# Nanobody substitutions against a Myxococcia antibiotic biosynthesis monooxygenase

Target, antibiotic biosynthesis monooxygenase from Myxococcia: MPDSRVRVVARFAVKPEFIDAFIEAARRTMVEPTLGEPGCIEYDLCQDQAEPGRFAMIETWESADALAVHLAQESLQQAVGALMHMAAEPPTVQRLASISSAD

Starting nanobody, numbered sequentially along the chain: QVQLVESGGGLVQVGGSLRLSCVVSGSTDFFDTVGWYRQAPGKRREMVADINVYNWPRYAGSVKGRFTISRDNAKKTSYLQMNNVKPEDTGVYYCRLRDDGDYWGQGTQVTVSS

Predicted structure:
């Protein structure tokens, strides 16, 4: 069966002195609000086990429309903007179609 | 059928300013990474600037500090503000959208005259 879900990996590289602050701010300003959004199935902030300044937001959205609404949120843009001074590198976003579940 | 329509090109004097616009229309689920590339006669098309879905811009070294890219998500539009233009900025400027596919506009000519 076709899978209408969209997977996203958003990656953040955080300066060493800001790691704890980033986790706290990202949880409060990105994770908590996003989990309440329509169509958000998974929104999980993960830390690289070998490189503690590297993070991924692992996301699953019910549909492309749900993700589009999320990405258009001014509050998300403000949250990411507020975290910019902590970033060592520009964040990246990769939108993924599931191969294994779409068959 | 995604369409990218550039506008704002034209003749500009050295040291002057010009603002390019790129309107994205058609069936696209997102307005992901949008950017500007340019091609001078006899040269390869080169990246000028792009801006991702998180509103984070990148610039070619040759334009950093002089050009500013921005986006309006509600209008699915990207802008390239070109300040303090130089003769080497002359070329055809193409809008590029990397979204559910890779899309290009037809280009708008910018000519810097002394």
């Amino acid at each position: 069966m076709p899978d209408s879900r969209v997977r996203v990996v958003a990656r953040f590289a955080v300066k060493p002195e800001f790691i704890d602050a980033f986790i706290e701010a990202a949880r409060r300003t990105m994770v908590e609000p996003t989990l309440g959004e329509p169509g958000c199935i998974e929104y999980d902030l993960c830390q690289d086990q070998a490189e503690p300044g590297r993070f991924a937001m692992i996301e699953t959205w019910e549909s492309a429309d749900a993700l589009a609404v999320h990405l258009a949120q001014e509050s998300l843009q403000q949250a990411v903007g507020a975290l910019m001074h902590m970033a060592a590198e520009p964040p990246t976003v990769q939108r993924l179609a599931s191969i294994s579940s779409a068959d | 059928q995604v369409q990218l329509v550039e506008s704002g090109g034209g003749l500009v004097q050295v040291g002057g300013s010009l603002r390019l616009s790129c309107v994205v229309s058609g069936s696209t689920d997102f307005f992901d990474t949008v950017g500007w590339y340019r091609q001078a006669p006899g040269k390869r098309r080169e990246m000028v600037a792009d801006i991702n879905v998180y509103n984070w811009p990148r610039y070619a070294g040759s334009v950093k500090g002089r050009f500013t890219i921005s986006r309006d998500n509600a209008k699915k539009t990207s802008y390239l503000q070109m300040n303090n233009v130089k003769p080497e900025d002359t070329g055809v400027y193409y809008c590029r959208l990397r979204d559910d596919g890779d899309y290009w506009g037809q280009g708008t000519q910018v000519t810097v005259s002394s």

All structures and changes in binding described here were predicted by computer, and none was measured.

Variant 1. With D32N and Y54R, the design ranked lower than the starting nanobody, which remained the baseline. The model could not place it reliably. The binder's Asp32, in CDR1, had formed a salt bridge with the target's Arg95, and Tyr54, in CDR2, had rested against the target's Ala10, Val80, Pro91 and Val93. Removing one charge from an ion pair and putting another into a nonpolar patch could each have been costly.

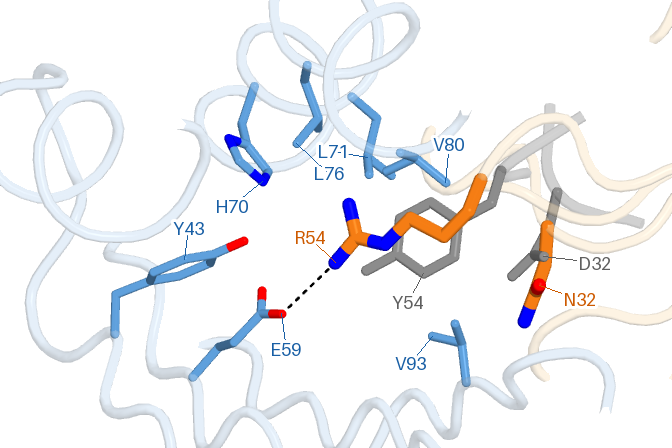
Y54R and D32N, with old side chains in gray, new ones in orange and target residues, including Leu71, Val80 and Val93, in blue. These views use one predicted model apiece and draw its polar contacts as dashes; a bond that most other predictions lack is treated as absent in the text.

Variant 2. T28V and Y54L raised predicted affinity and became the baseline. Position 28 had no persistent contact before or after. Leu54 kept the target's Val80, Pro91 and Val93 and exchanged Ala10 for Phe12, a plausible fit for a branched, nonpolar side chain. CDR1 also rearranged: Phe31 took over the target's Leu67 and Leu71 from Phe30, and Asp29 gained a salt bridge to Arg95. Neither substitution was tested alone, so the credit could not be divided.

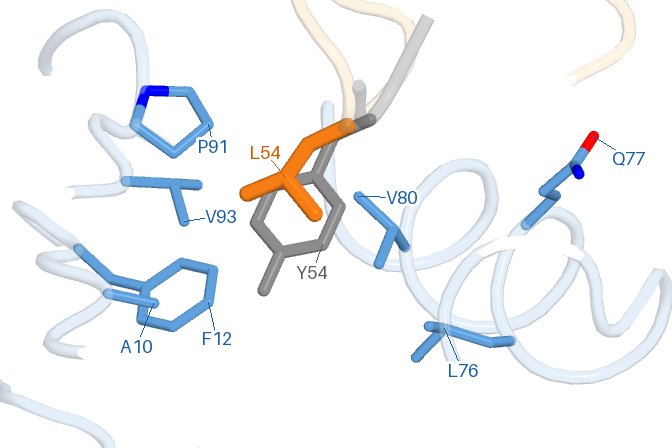
Y54L with the target's Phe12, Val80, Pro91 and Val93.

Variant 3. The pair F31Y and N52H ranked lower. Tyr31 kept Phe31's contacts with the target's Leu67, Leu71, Val93 and Arg95 but lost Gln94. In CDR2, His52 gave up Asn52's hydrogen bond to the target's Pro91 backbone and lay against Val93, which the binder's Val53 stopped touching. The lost bond, or a hydroxyl added near the leucines, may have outweighed a new contact between framework Asn73 and the target's Ala72.

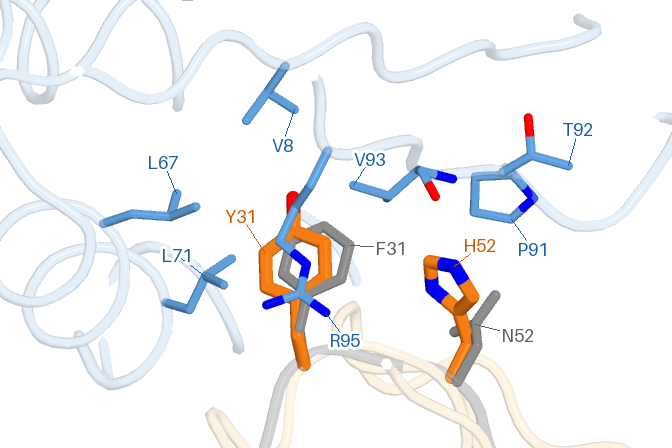
F31Y and N52H with the target's Leu67, Leu71, Pro91 and Val93.

Variant 4. Predicted affinity fell sharply with L54W and W56Y, and no dependable binding arrangement emerged. In the baseline, Trp56 of CDR2 covered the target's Met84, Ala87, Pro90 and Pro91. Tyrosine offered less ring surface for that stretch, while tryptophan may have been too bulky for the space Leu54 had filled.

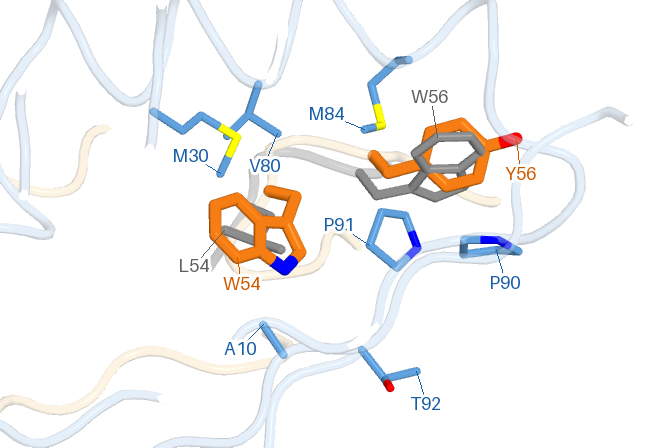
L54W and W56Y with the target's Val80, Met84, Pro90 and Pro91.

Variant 5. D29Y with L54Y ranked below the baseline, and the binder shifted on the target. Tyr29 traded the Arg95 salt bridge for contact with the target's Ala64 and a hydrogen bond to Asp65. The restored Tyr54 did not reach Phe12. Phe31 lost the target's Leu67, Leu71 and Val93, while Phe30 moved onto Leu67, Ala68 and Arg95. This partial return to the starting arrangement suggested that the newer CDR1 placement was the more favorable one.

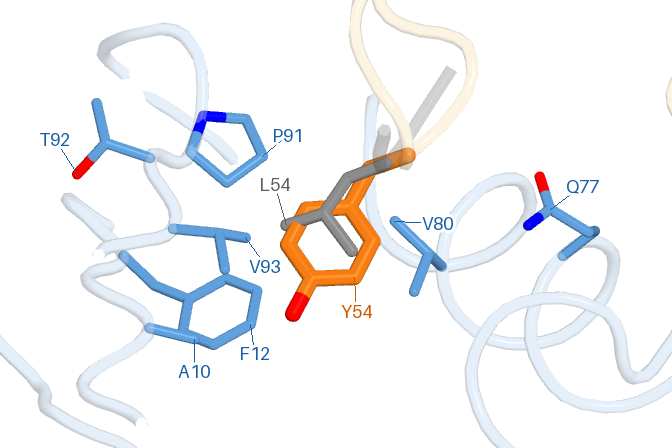
L54Y with the target's Phe12, Val80, Pro91 and Val93.

Variant 6. Introducing N55L and W56L in CDR2 brought a large fall in predicted affinity and left the binder's position uncertain. Asn55 had only grazed the target's Gln77 and Met84, so it had little direct contact to lose. Leucine at 56 probably could not span the methionine and prolines as the flat indole had, although an effect of Leu55 on loop shape was also possible.

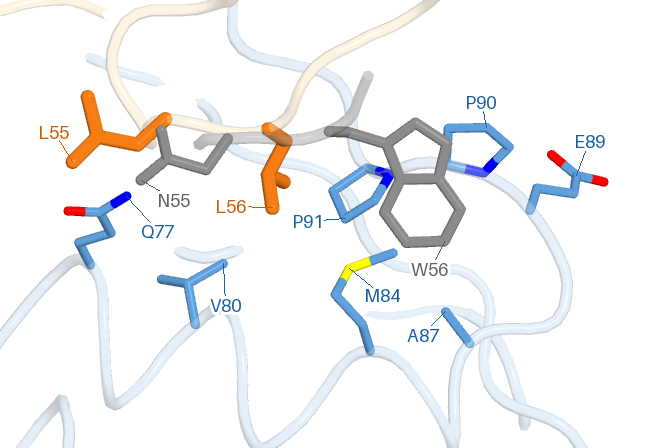
W56L and N55L with the target's Gln77, Met84, Pro90 and Pro91.

Variant 7. F31W and P57Y ranked lower, and the model settled on no convincing complex. Phe31 had sat between the target's helical Leu67 and Leu71 and its Val93 to Arg95 strand, where a larger ring might not fit. Pro57 had only brushed the target's Met84, but replacing it could have loosened CDR2 beside Trp56.

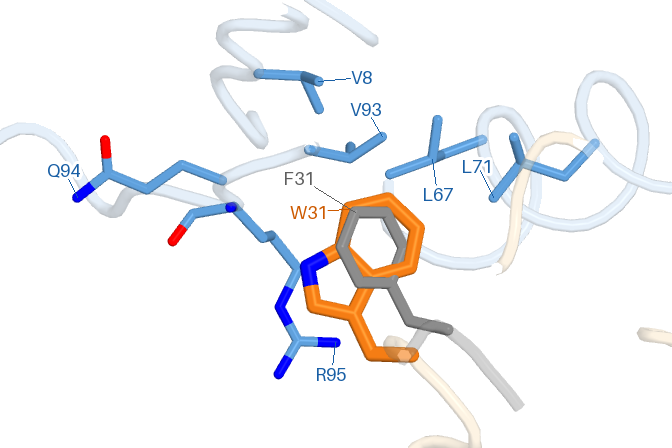
F31W with the target's Leu67, Leu71, Val93 and Arg95.

Variant 8. The combination of V53F and D100A ranked far lower, without a trustworthy placement. Val53 had nestled against the target's Leu71 and Val93, both shared with Phe31, so a phenyl ring may have crowded the site. Asp100, in CDR3, had made only glancing contact with the target's Arg95, though its charge could still have helped.

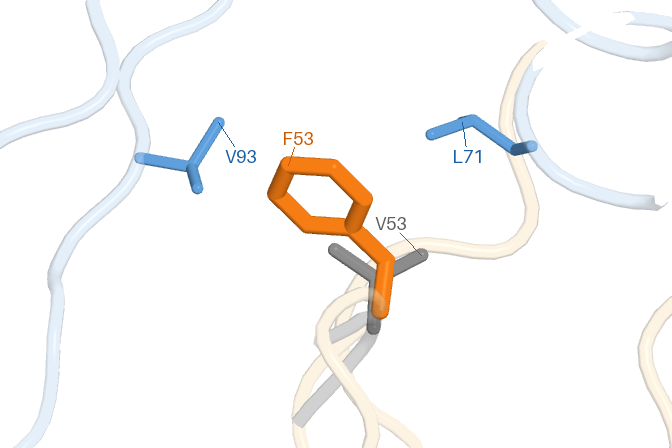
V53F with the target's Leu71 and Val93.

Variant 9. For L54F and D99S, predicted affinity dropped steeply, and the complex could not be modelled with confidence. Serine could not sustain the salt bridge from Asp99 in CDR3 to the target's Arg95. Phenylalanine may have fitted less well than leucine, but its size alone was a weak explanation, since the similar tyrosine had been accommodated at 54.

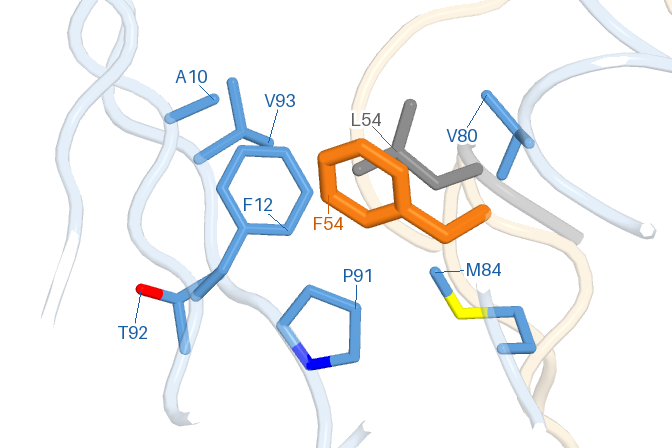
L54F with the target's Phe12, Val80, Pro91 and Val93.

Variant 10. D32G and R58E ranked higher and were carried forward as the baseline. Asp32 had by then lost its hold on the target's Arg95, and Gly32 made no lasting contact either. In CDR2, Arg58 had not engaged the target, and Glu58 only skimmed its Pro90. The contacts did not explain the gain.

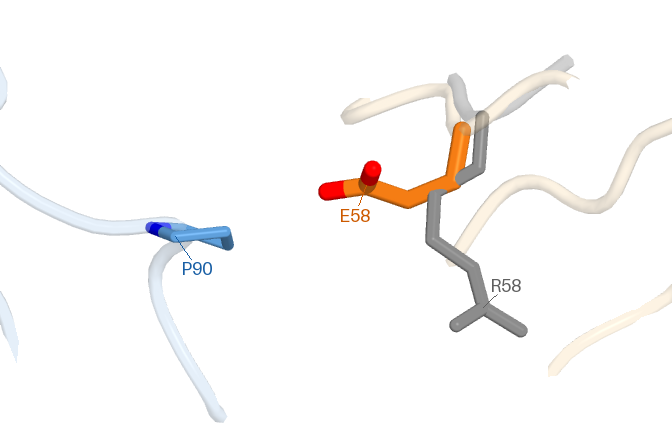
R58E with the target's Pro90.

Variant 11. Predicted affinity fell a long way with N52F and D99R. Phe52 could not hydrogen-bond to the target's Pro91 backbone and hardly met that residue. Arg99 replaced a salt bridge with a positive charge beside the target's Arg95, a likely repulsion. Leu54 also lost the target's Phe12 and Pro91. New contacts from Trp56 to the target's Glu89 and from Asn73 to its Ala72 did not compensate.

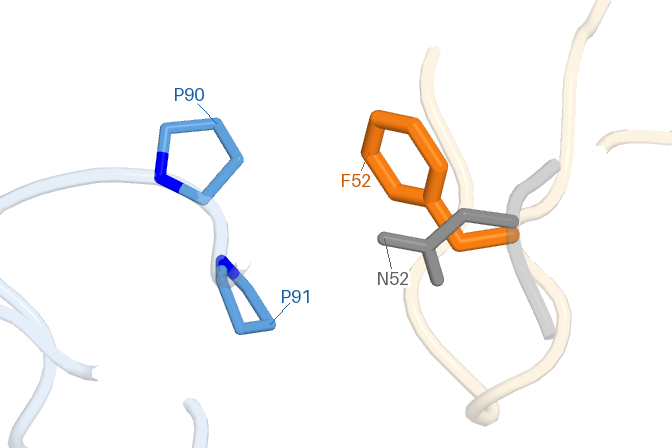
N52F with the target's Pro90 and Pro91.

Variant 12. D29Y and F31R ranked far below the baseline. Tyr29 found no stable partner, and Arg31 retained only the target's Arg95, a residue of like charge. Both salt bridges to Arg95 disappeared, including the one from the unchanged Asp99, and Val53 lost the target's Leu71. Phe30 moved onto the target's Ala68 and Leu71, apparently a poor replacement for the ring at 31.

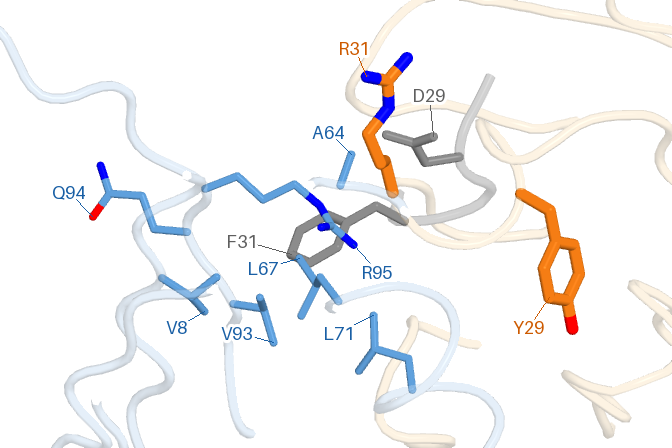
F31R and D29Y with the target's Leu67, Leu71, Val93 and Arg95.

Variant 13. With D29T and F31E, predicted affinity was greatly reduced. Thr29 exchanged its salt bridge for a hydrogen bond to the target's Arg95 and touched Ala68. Glu31 formed its own salt bridge with Arg95 and stayed against the target's Leu67 and Leu71, but lost Val93 and Gln94. The new ion pair probably could not repay the cost of holding a carboxylate against leucines.

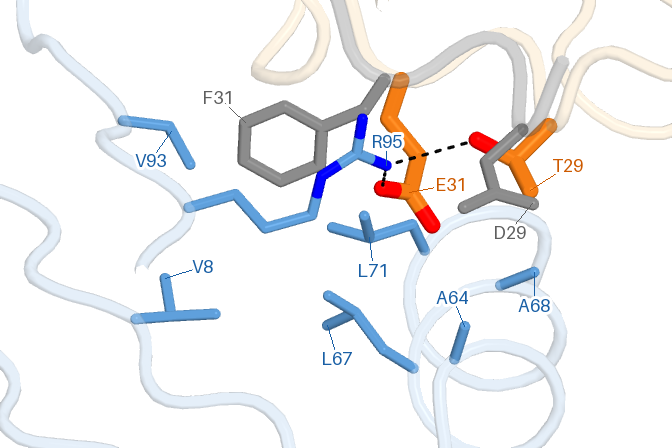
F31E and D29T with the target's Leu67, Ala68, Leu71 and Arg95.

Variant 14. F31V together with L54R ranked much lower and yielded no credible binding geometry. Valine was probably too short to bridge the target's helix and strand as Phe31 had. Arginine again brought charge to the nonpolar patch around the target's Val80 and Val93, so both of the binder's hydrophobic anchors may have suffered.

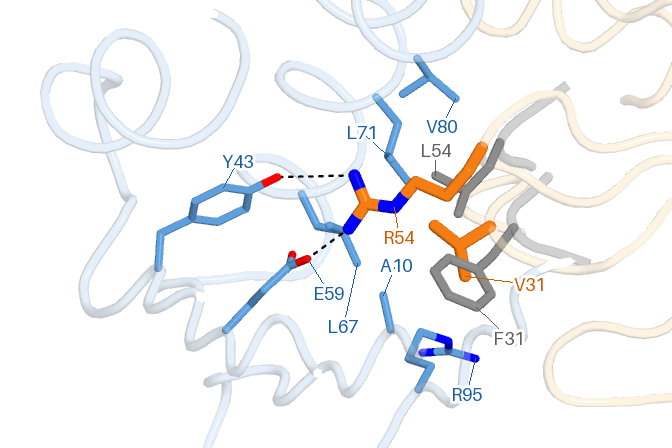
L54R and F31V with the target's Leu67, Leu71, Val80 and Arg95.

Variant 15. A large drop in predicted affinity followed L54S and D99Y. The small, polar Ser54 lost the target's Phe12 and kept only faint contact with Val80, Pro91 and Val93, presumably leaving that patch underfilled. Tyr99 lay against the target's Arg95 but could not form a salt bridge. Framework Asn73 gained the target's Leu71 and Ala72, which was not enough to offset these changes.

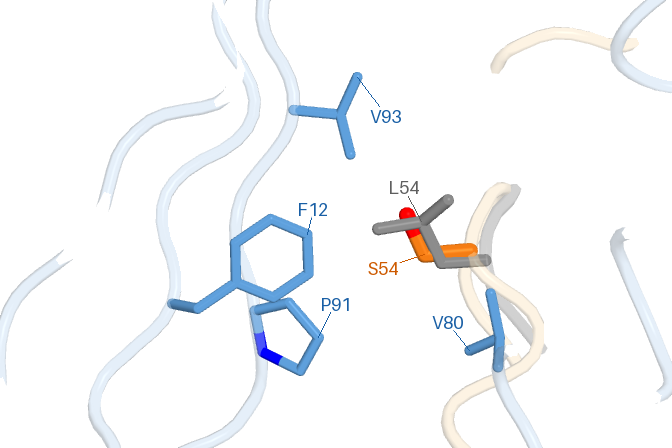
L54S with the target's Phe12, Val80, Pro91 and Val93.

Variant 16. N55G and R98E ranked higher and became the baseline. Gly55, like Asn55, only grazed the target's Gln77 and Met84, but the binder's Pro57 now pressed against Met84. Position 98, in CDR3, had no sustained contact as either residue. Glycine may have let CDR2 settle closer, and glutamate may have made CDR3 more attractive to the target's Arg95, but neither effect was isolated.

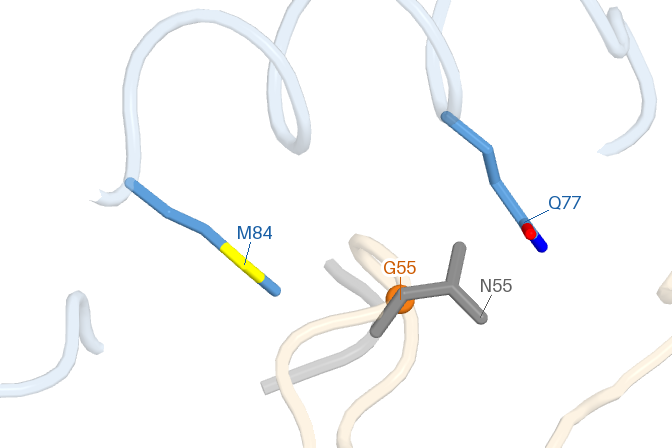
N55G with the target's Gln77 and Met84.

Variant 16 was the best design overall, carrying T28V, D32G, Y54L, N55G, R58E and R98E. It ranked far higher than the start, and its interface was predicted with confidence.

Final nanobody: QVQLVESGGGLVQVGGSLRLSCVVSGSVDFFGTVGWYRQAPGKRREMVADINVLGWPEYAGSVKGRFTISRDNAKKTSYLQMNNVKPEDTGVYYCRLEDDGDYWGQGTQVTVSS

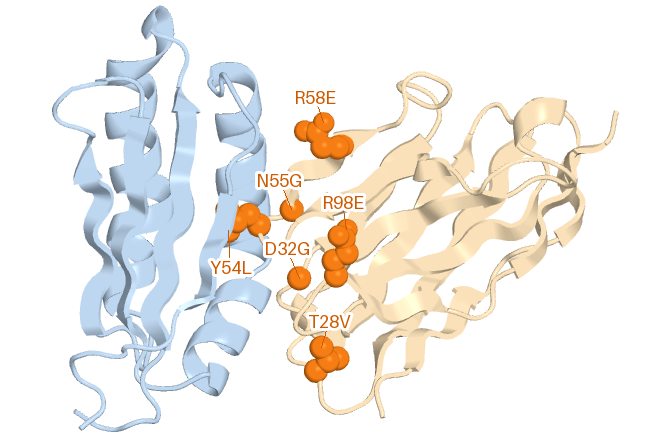
The final complex, with the target in pale blue, the binder in pale orange and side chains that differ from the start as orange spheres.

The predictions favored a binder that covered the target's nonpolar surface with closely fitting side chains. Phe31 spanned the target's Leu67, Leu71 and Val93 to Arg95, with compact Val53 alongside. Aliphatic Leu54 met the target's Phe12, Val80, Pro91 and Val93, while the broad ring of Trp56 covered Met84, Ala87, Pro90 and Pro91, supported by Pro57 on Met84. The favored polar contacts were acidic Asp29 and Asp99 paired with the target's Arg95, and the small amide of Asn52 bonded to its Pro91 backbone. In the final model, framework Arg71 and Asn73 added hydrogen bonds involving backbone atoms with the target's Gln77 and Leu71, respectively.

The predictions argued against charge or a change of size at binder positions 31 and 54, extra bulk at 52 or 53, a smaller side chain at 56, and loss of the acids at 29 and 99, especially for a positive residue near the target's Arg95. Because substitutions came in pairs, these preferences remained inferences. Apart from Y54L, the retained changes all lay at positions with little or no direct contact, so the predictions favored keeping the anchors and varying the residues around them.